# Side-chain edits in a minibinder against a DUF982 protein

The starting design is a helical, 91-residue minibinder aimed at a DUF982 domain-containing protein from the Rhizobium/Agrobacterium group. All structures are models, and all effects on binding are predicted from them rather than measured.

Target sequence: MMVVPGDWMYGLEVWLPGQAHPVDVKSTNEASALLAERWPVTFGPAFEYALATCAAVTEGQLPAEEARQALVEAAIAVGIVCTQRVQGAPAAPRL

Starting binder: SESEEEKEEIIEEVKRQFPLLMIILEKHGVSIEEVVEEILEHVDRIEDPEDIRELVERIRERHGGLPESVLNQIRALIRFIREQIRRRRRQ

The predicted pose of the binder on its target:
């Protein structure tokens, strides 16, 4: 089995509260870990849906873009800024 | 008795806030109630993130076959349960 270096066409920069630098998220597994370990809330419908969607993608039940979008929606629900990572450009804070 | 009531209240709140995880665990033959009880047995000894990882490993070993994505949801559940306990005991 080959390991793909990332499973999203475009990664996300996720700006968690209290952090000076964004977190780069390029895959469903990274999104799942971020939600489970570092998210500012521990419950809520968008939060749980994002975790469940990441699981479904990992198990081959949904396309990877569904997890990326679910992470964006979970971020919107708690006021976290996500920016699309531009390939070839350095990561930079936008807000 | 009071500890048993706290446990039941936490189980019910978990079912309310994590209905999708409950369905996912059932597909893997795992009861969310059993997972919550395991977490409650260890939650008072959790002081740092390594303790959470250790608890997740115990759960993984007891319920073999859970994928990493489900274990990540259990990490979120552990954080939720710790928060529920803090709120109830602060009151």
């Amino acid at each position: 089995m080959m390991v793909v270096p990332g499973d999203w066409m475009y990664g996300l920069e996720v700006w968690l509260p209290g952090q000076a630098h964004p977190v780069d998220v390029k895959s469903t597994n990274e999104a799942s870990a971020l939600l489970a370990e570092r998210w500012p809330v521990t419950f809520g419908p968008a939060f749980e849906y994002a975790l469940a969607t990441c699981a479904a993608v990992t198990e081959g039940q949904l396309p990877a873009e569904e997890a990326r979008q679910a992470l964006v929606e979970a971020a919107i629900a708690v006021g976290i800024v996500c920016t699309q990572r531009v390939q070839g450009a350095p990561a930079a804070p936008r807000l | 008795s009071e500890s048993e009531e706290e446990k039941e209240e936490i189980i019910e709140e978990v079912k309310r806030q994590f209905p999708l995880l409950m369905i996912i665990l059932e597909k893997h033959g795992v009861s969310i109630e059993e997972v919550v009880e395991e977490i409650l047995e260890h939650v008072d000894r959790i002081e740092d993130p390594e303790d959470i990882r250790e608890l997740v490993e115990r759960i993984r070993e007891r319920h073999g076959g859970l994928p990493e994505s489900v274990l990540n949801q259990i990490r979120a559940l552990i954080r939720f349960i710790r928060e529920q306990i803090r709120r109830r005991r602060r009151q």

The binder sits on the target through two patches. In the first, Q17 lies against target F43, while F18, P19 and L20 gather around target E48, which hydrogen-bonds to the backbone of L20 and L21. In the second, helix 5 runs across the target: S69 meets target A55, A76 meets target F47, and F80 meets target T42 and F43. Binder N72, R79 and E83 add hydrogen bonds.

## Step 1

Problem: What follows from L20A in helix 2 together with E83V in helix 5?

Solution: The pair is predicted to destabilize the complex severely, leaving no reliable binding mode. Alanine offers little to replace L20's contact with target E48, Y49 and A52, and valine cannot make E83's hydrogen bond to target T42. Either loss could be responsible.

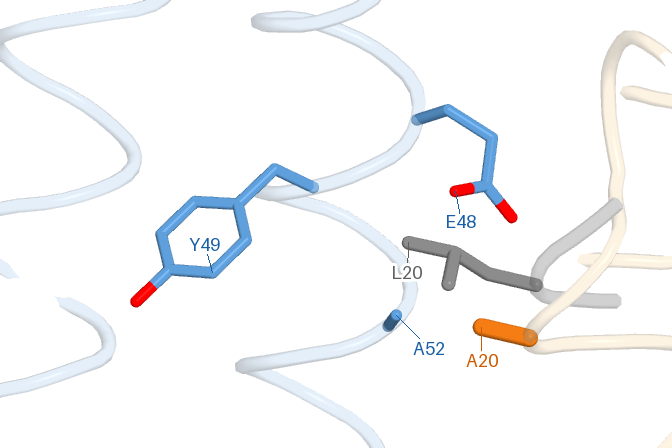
L20A near target E48, Y49 and A52, with the old side chain gray, the new one orange and target residues blue. Only one of the repeated predictions is pictured each time, with dashes for its possible hydrogen bonds; some don't hold up in repeat predictions, and the text doesn't count them.

## Step 2

Problem: How does the binder fare with P67L in a loop and R79M in helix 5?

Solution: Predicted binding diminishes sharply, and the model cannot place the binder with confidence. P67 only grazes target E59, but R79 hydrogen-bonds to the backbone of target A36 and W39. Methionine's side chain cannot donate such bonds, a plausible though unisolated cause.

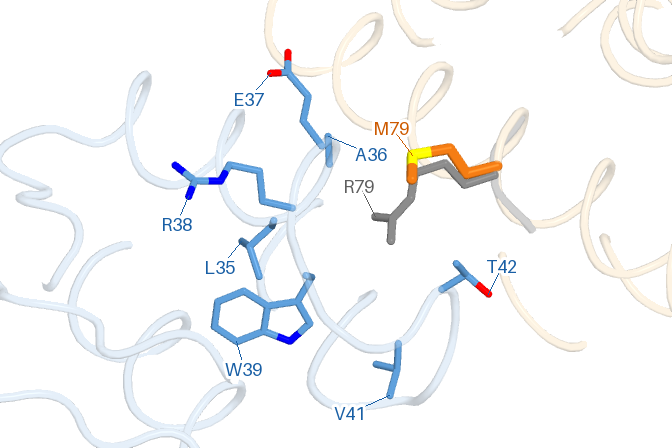
R79M, overlaid on the earlier pose, near target A36, W39 and T42.

## Step 3

Problem: What if R79M is paired with Q17E in helix 1?

Solution: Again the complex is predicted to be greatly destabilized, with no dependable pose. Besides removing arginine's hydrogen bonds, this puts a negative charge where Q17 rests on the hydrophobic ring of target F43. The two effects cannot be separated.

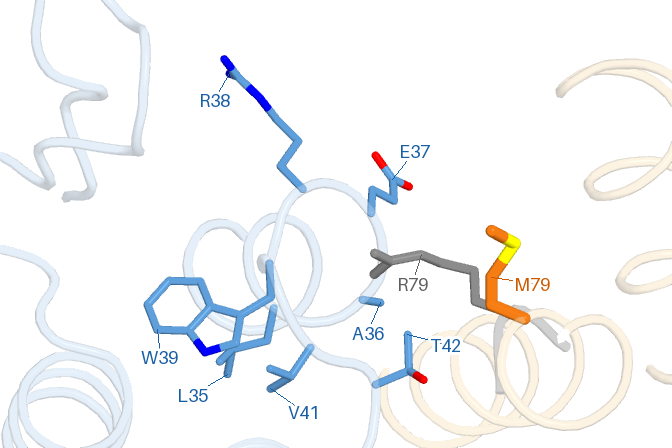
R79M beside target A36, W39 and T42.

## Step 4

Problem: What do two conservative edits, L20I and R79K, do?

Solution: They are predicted to diminish binding greatly, and the pose becomes uncertain. Isoleucine branches closer to the backbone, which might disturb the fit at target E48. Lysine keeps the charge near target A36 and W39 but has less reach and fewer hydrogen-bond donors.

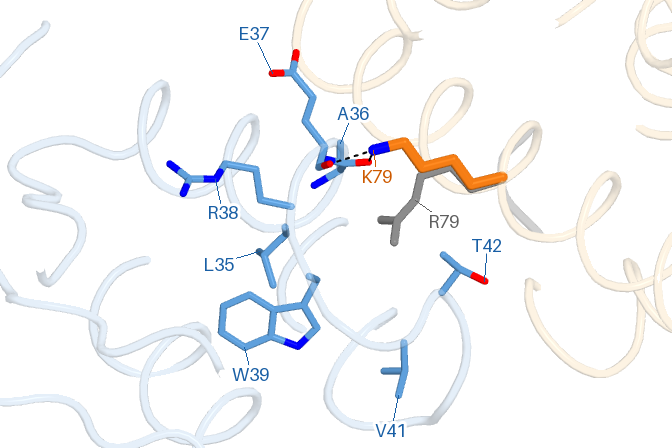
R79K near target A36, W39 and T42.

## Step 5

Problem: What does R79K do alone?

Solution: It too is predicted to destabilize the complex severely, with no trustworthy pose. The starting design apparently relies on arginine's bonds to the target backbone, so step 4 need not reflect any harm from L20I.

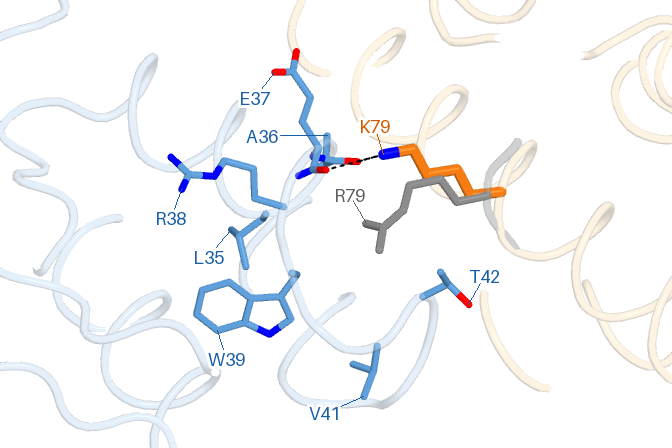
R79K with target residues L35 to W39, V41 and T42.

## Step 6

Problem: What comes of the same exchange a turn earlier in helix 5, R75K?

Solution: This edit is predicted to boost binding. R75 only brushes target A36 and E37, whereas K75 forms a salt bridge with target E37, probably because its length places the charge better. The variant becomes the best design so far.

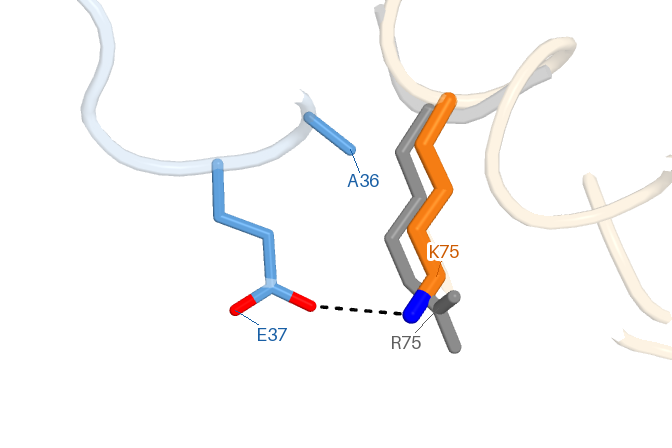
R75K beside target A36 and E37.

## Step 7

Problem: How do L21Y in helix 2 and P67G affect the new design?

Solution: Predicted binding is essentially unchanged, so neither is kept. Y21 preserves the backbone bond to target E48 and adds contact with target E48 and L51, while G67 loses proline's faint touch. Target E59 swaps its hydrogen-bond partner from binder S69 to H28. Gains and losses may cancel.

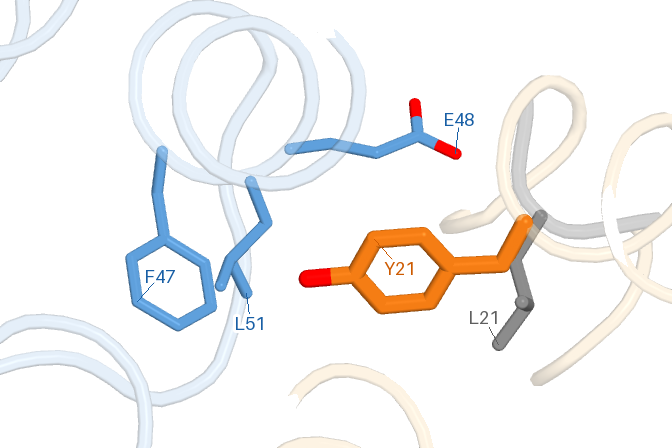
L21Y near target F47, E48 and L51.

## Step 8

Problem: What is the effect of F18L, in the loop before helix 2?

Solution: The complex is predicted to be strongly stabilized. F18 lies against target E48 alone, but L18 also reaches target F43, suggesting that a smaller, flexible hydrophobic group fits better between them. Elsewhere, binder H28 bonds to target E59 and N72 settles against target S32 and A36, although R79 loses its bond to target A36. The edit carries forward.

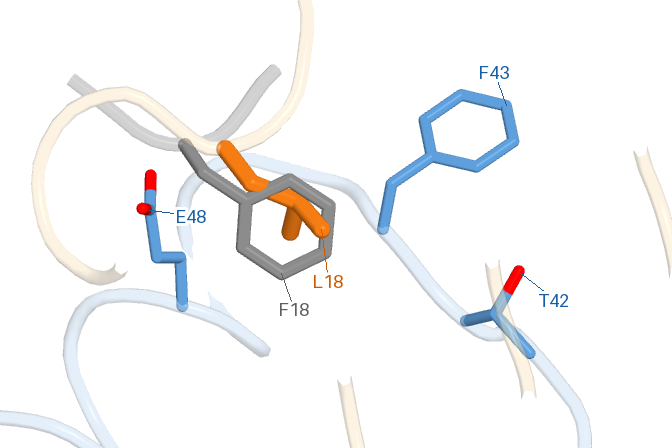
F18L among target T42, F43 and E48.

## Step 9

Problem: What happens with K27R in helix 2 and R53P in helix 4?

Solution: Together they are predicted to diminish binding and are dropped. K27's marginal contact with target Q61 disappears, and position 53 stays clear of the target, so contacts explain little. Proline may disrupt the binder's helix.

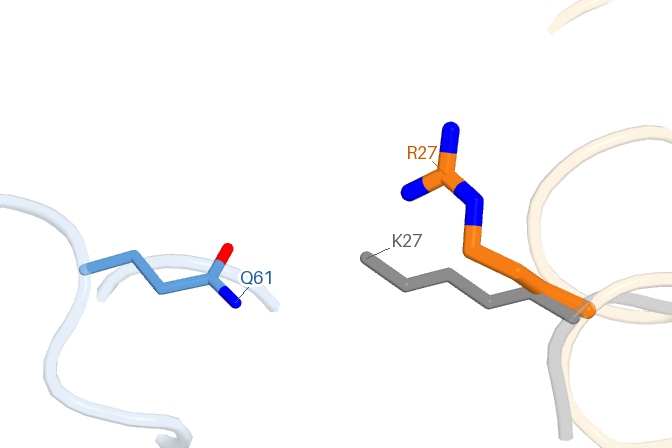
K27R near target Q61.

## Step 10

Problem: Does Q17H alter the interface?

Solution: It is predicted to leave binding about level. Histidine rests against target F43 as glutamine does, so either flat, polar group seems to serve. Q17 stays.

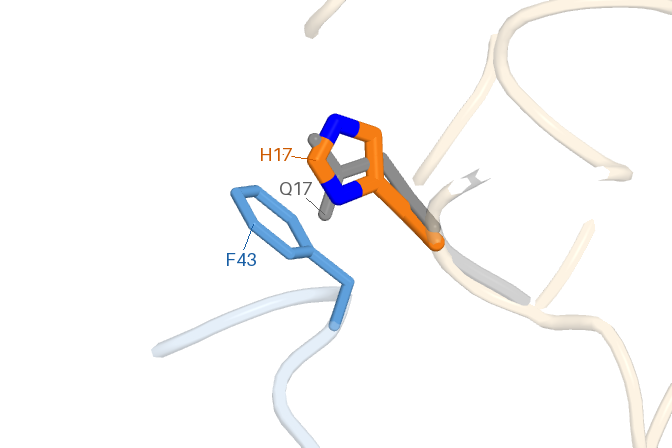
Q17H beside target F43.

## Step 11

Problem: How does R79K fare with K75 and L18 in place?

Solution: It is predicted to destabilize the complex, though less drastically than before. R79 lies along target E37 and T42 and bonds to the backbone of target W39. K79 replaces all this with a bond to the backbone of target E37, apparently a poorer anchor. Arginine remains.

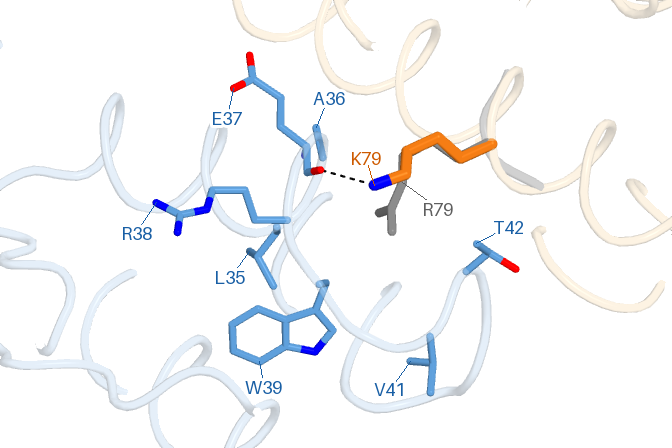
R79K near target E37, W39 and T42.

## Step 12

Problem: What results from A76E, in the middle of helix 5?

Solution: A large drop in binding is predicted, and no convincing pose survives. A76 lightly touches target A36, F47 and L51. Glutamate probably crowds this nonpolar spot and buries an unpaired charge.

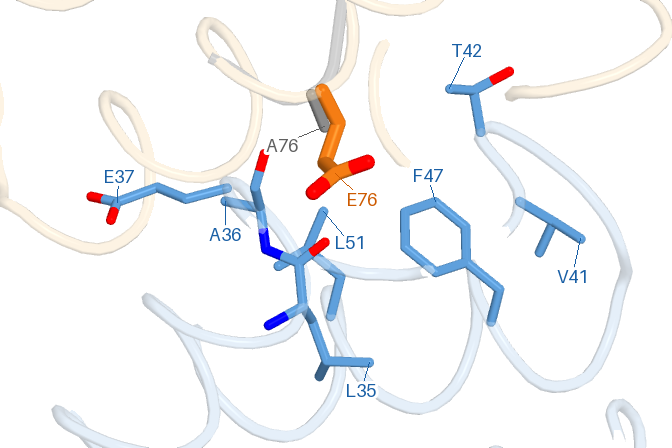
A76E, overlaid on the earlier pose, near target A36, F47 and L51.

## Step 13

Problem: What does R45L in helix 3 change?

Solution: Predicted stability hardly moves. Neither side chain makes lasting contact with the target, which likely explains the indifference. The edit is not kept.

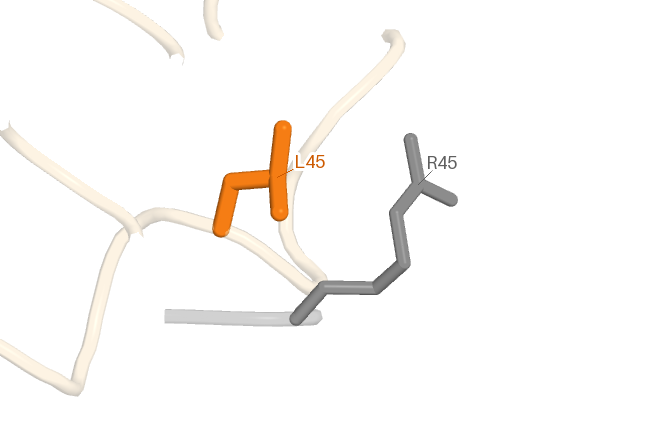
R45L, with no target residue close enough to draw.

## Step 14

Problem: What if L18F restores phenylalanine while F80Y adds a hydroxyl in helix 5?

Solution: The combination is predicted to diminish binding greatly and is discarded. Position 18 loses target F43, and binder H28 loses its bond to target E59, while Y80 still meets target T42 and F43. Undoing step 8 could account for the drop, leaving tyrosine's own effect unknown.

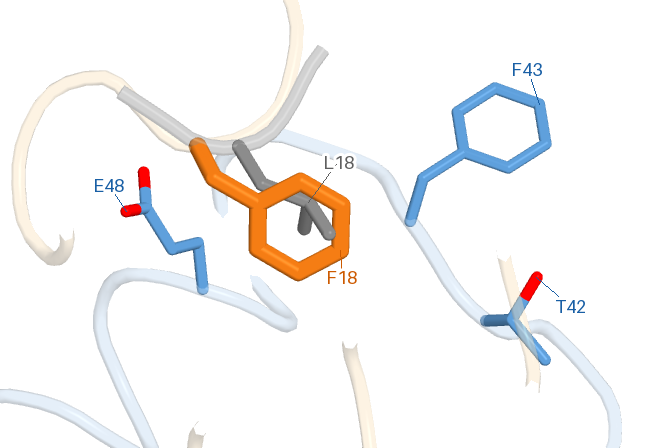
L18F near target T42, F43 and E48.

## Step 15

Problem: How do the neighboring helix 5 edits N72D and Q73I fare?

Solution: They are predicted to stabilize the complex, giving a new best design so far. D72 keeps asparagine's hydrogen bond to target S32, despite bringing a like charge near target E37. I73 gives up glutamine's contact and backbone bond with target L51. Meanwhile binder L21 closes onto target E48 and L51, and S69 bonds to target T58. This resettling may explain the gain, but neither edit can be credited alone.

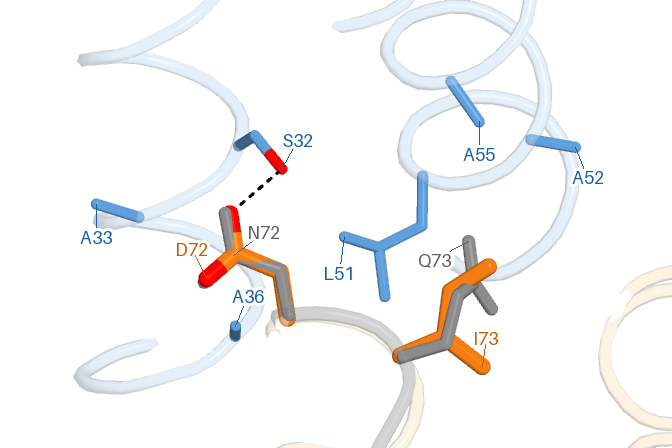
N72D and Q73I near target S32, A36 and L51.

## Step 16

Problem: What does R79K do in this setting?

Solution: This time binding is predicted to hold steady, and R79 is retained. K79 loses target W39 and T42 but bonds to the backbone of both target A36 and E37. Compared with steps 5 and 11, this suggests that lysine suffices only when the surrounding interface supports it.

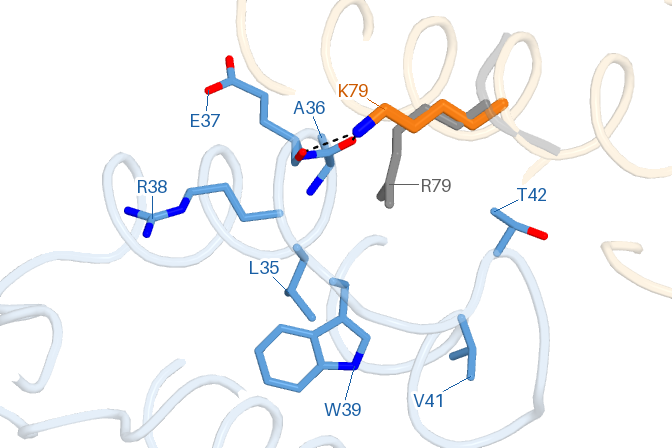
R79K beside target A36, E37, W39 and T42.

## The resulting design

The best design overall carries F18L, N72D, Q73I and R75K. Its modelled interface is confident, and it is predicted to bind far better than the start.

Final binder: SESEEEKEEIIEEVKRQLPLLMIILEKHGVSIEEVVEEILEHVDRIEDPEDIRELVERIRERHGGLPESVLDIIKALIRFIREQIRRRRRQ

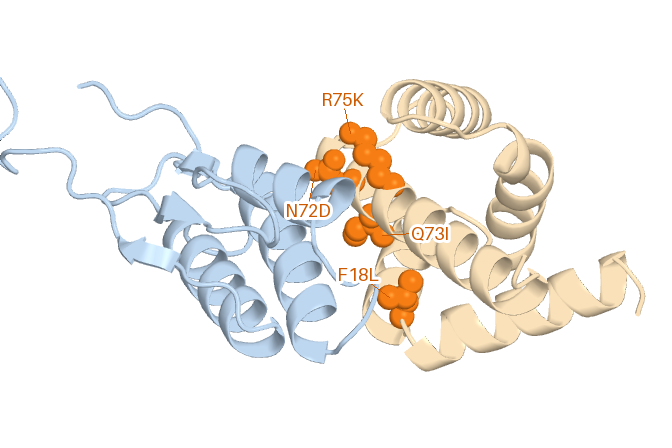
The final complex, with the target pale blue, the binder pale orange and the changed side chains as orange spheres.

## What this target wants

The predictions favor leucine at binder position 18, between target F43 and E48, with the backbone of L20 and L21 bonding to target E48. Along helix 5, they favor lysine at 75 to pair with target E37 and a small, nonpolar residue at 76 against target F47. Arginine is the most dependable choice at 79 for bonding to the target backbone. D72 and I73 are favored as a pair, and F80 supplies an aromatic contact with target T42 and F43.

The models argue against glutamate at 76, a return to phenylalanine at 18, and lysine at 79 unless its surroundings support it. Methionine at 79, smaller side chains at 20 and proline in helix 4 also look risky, although each was tried only alongside another edit.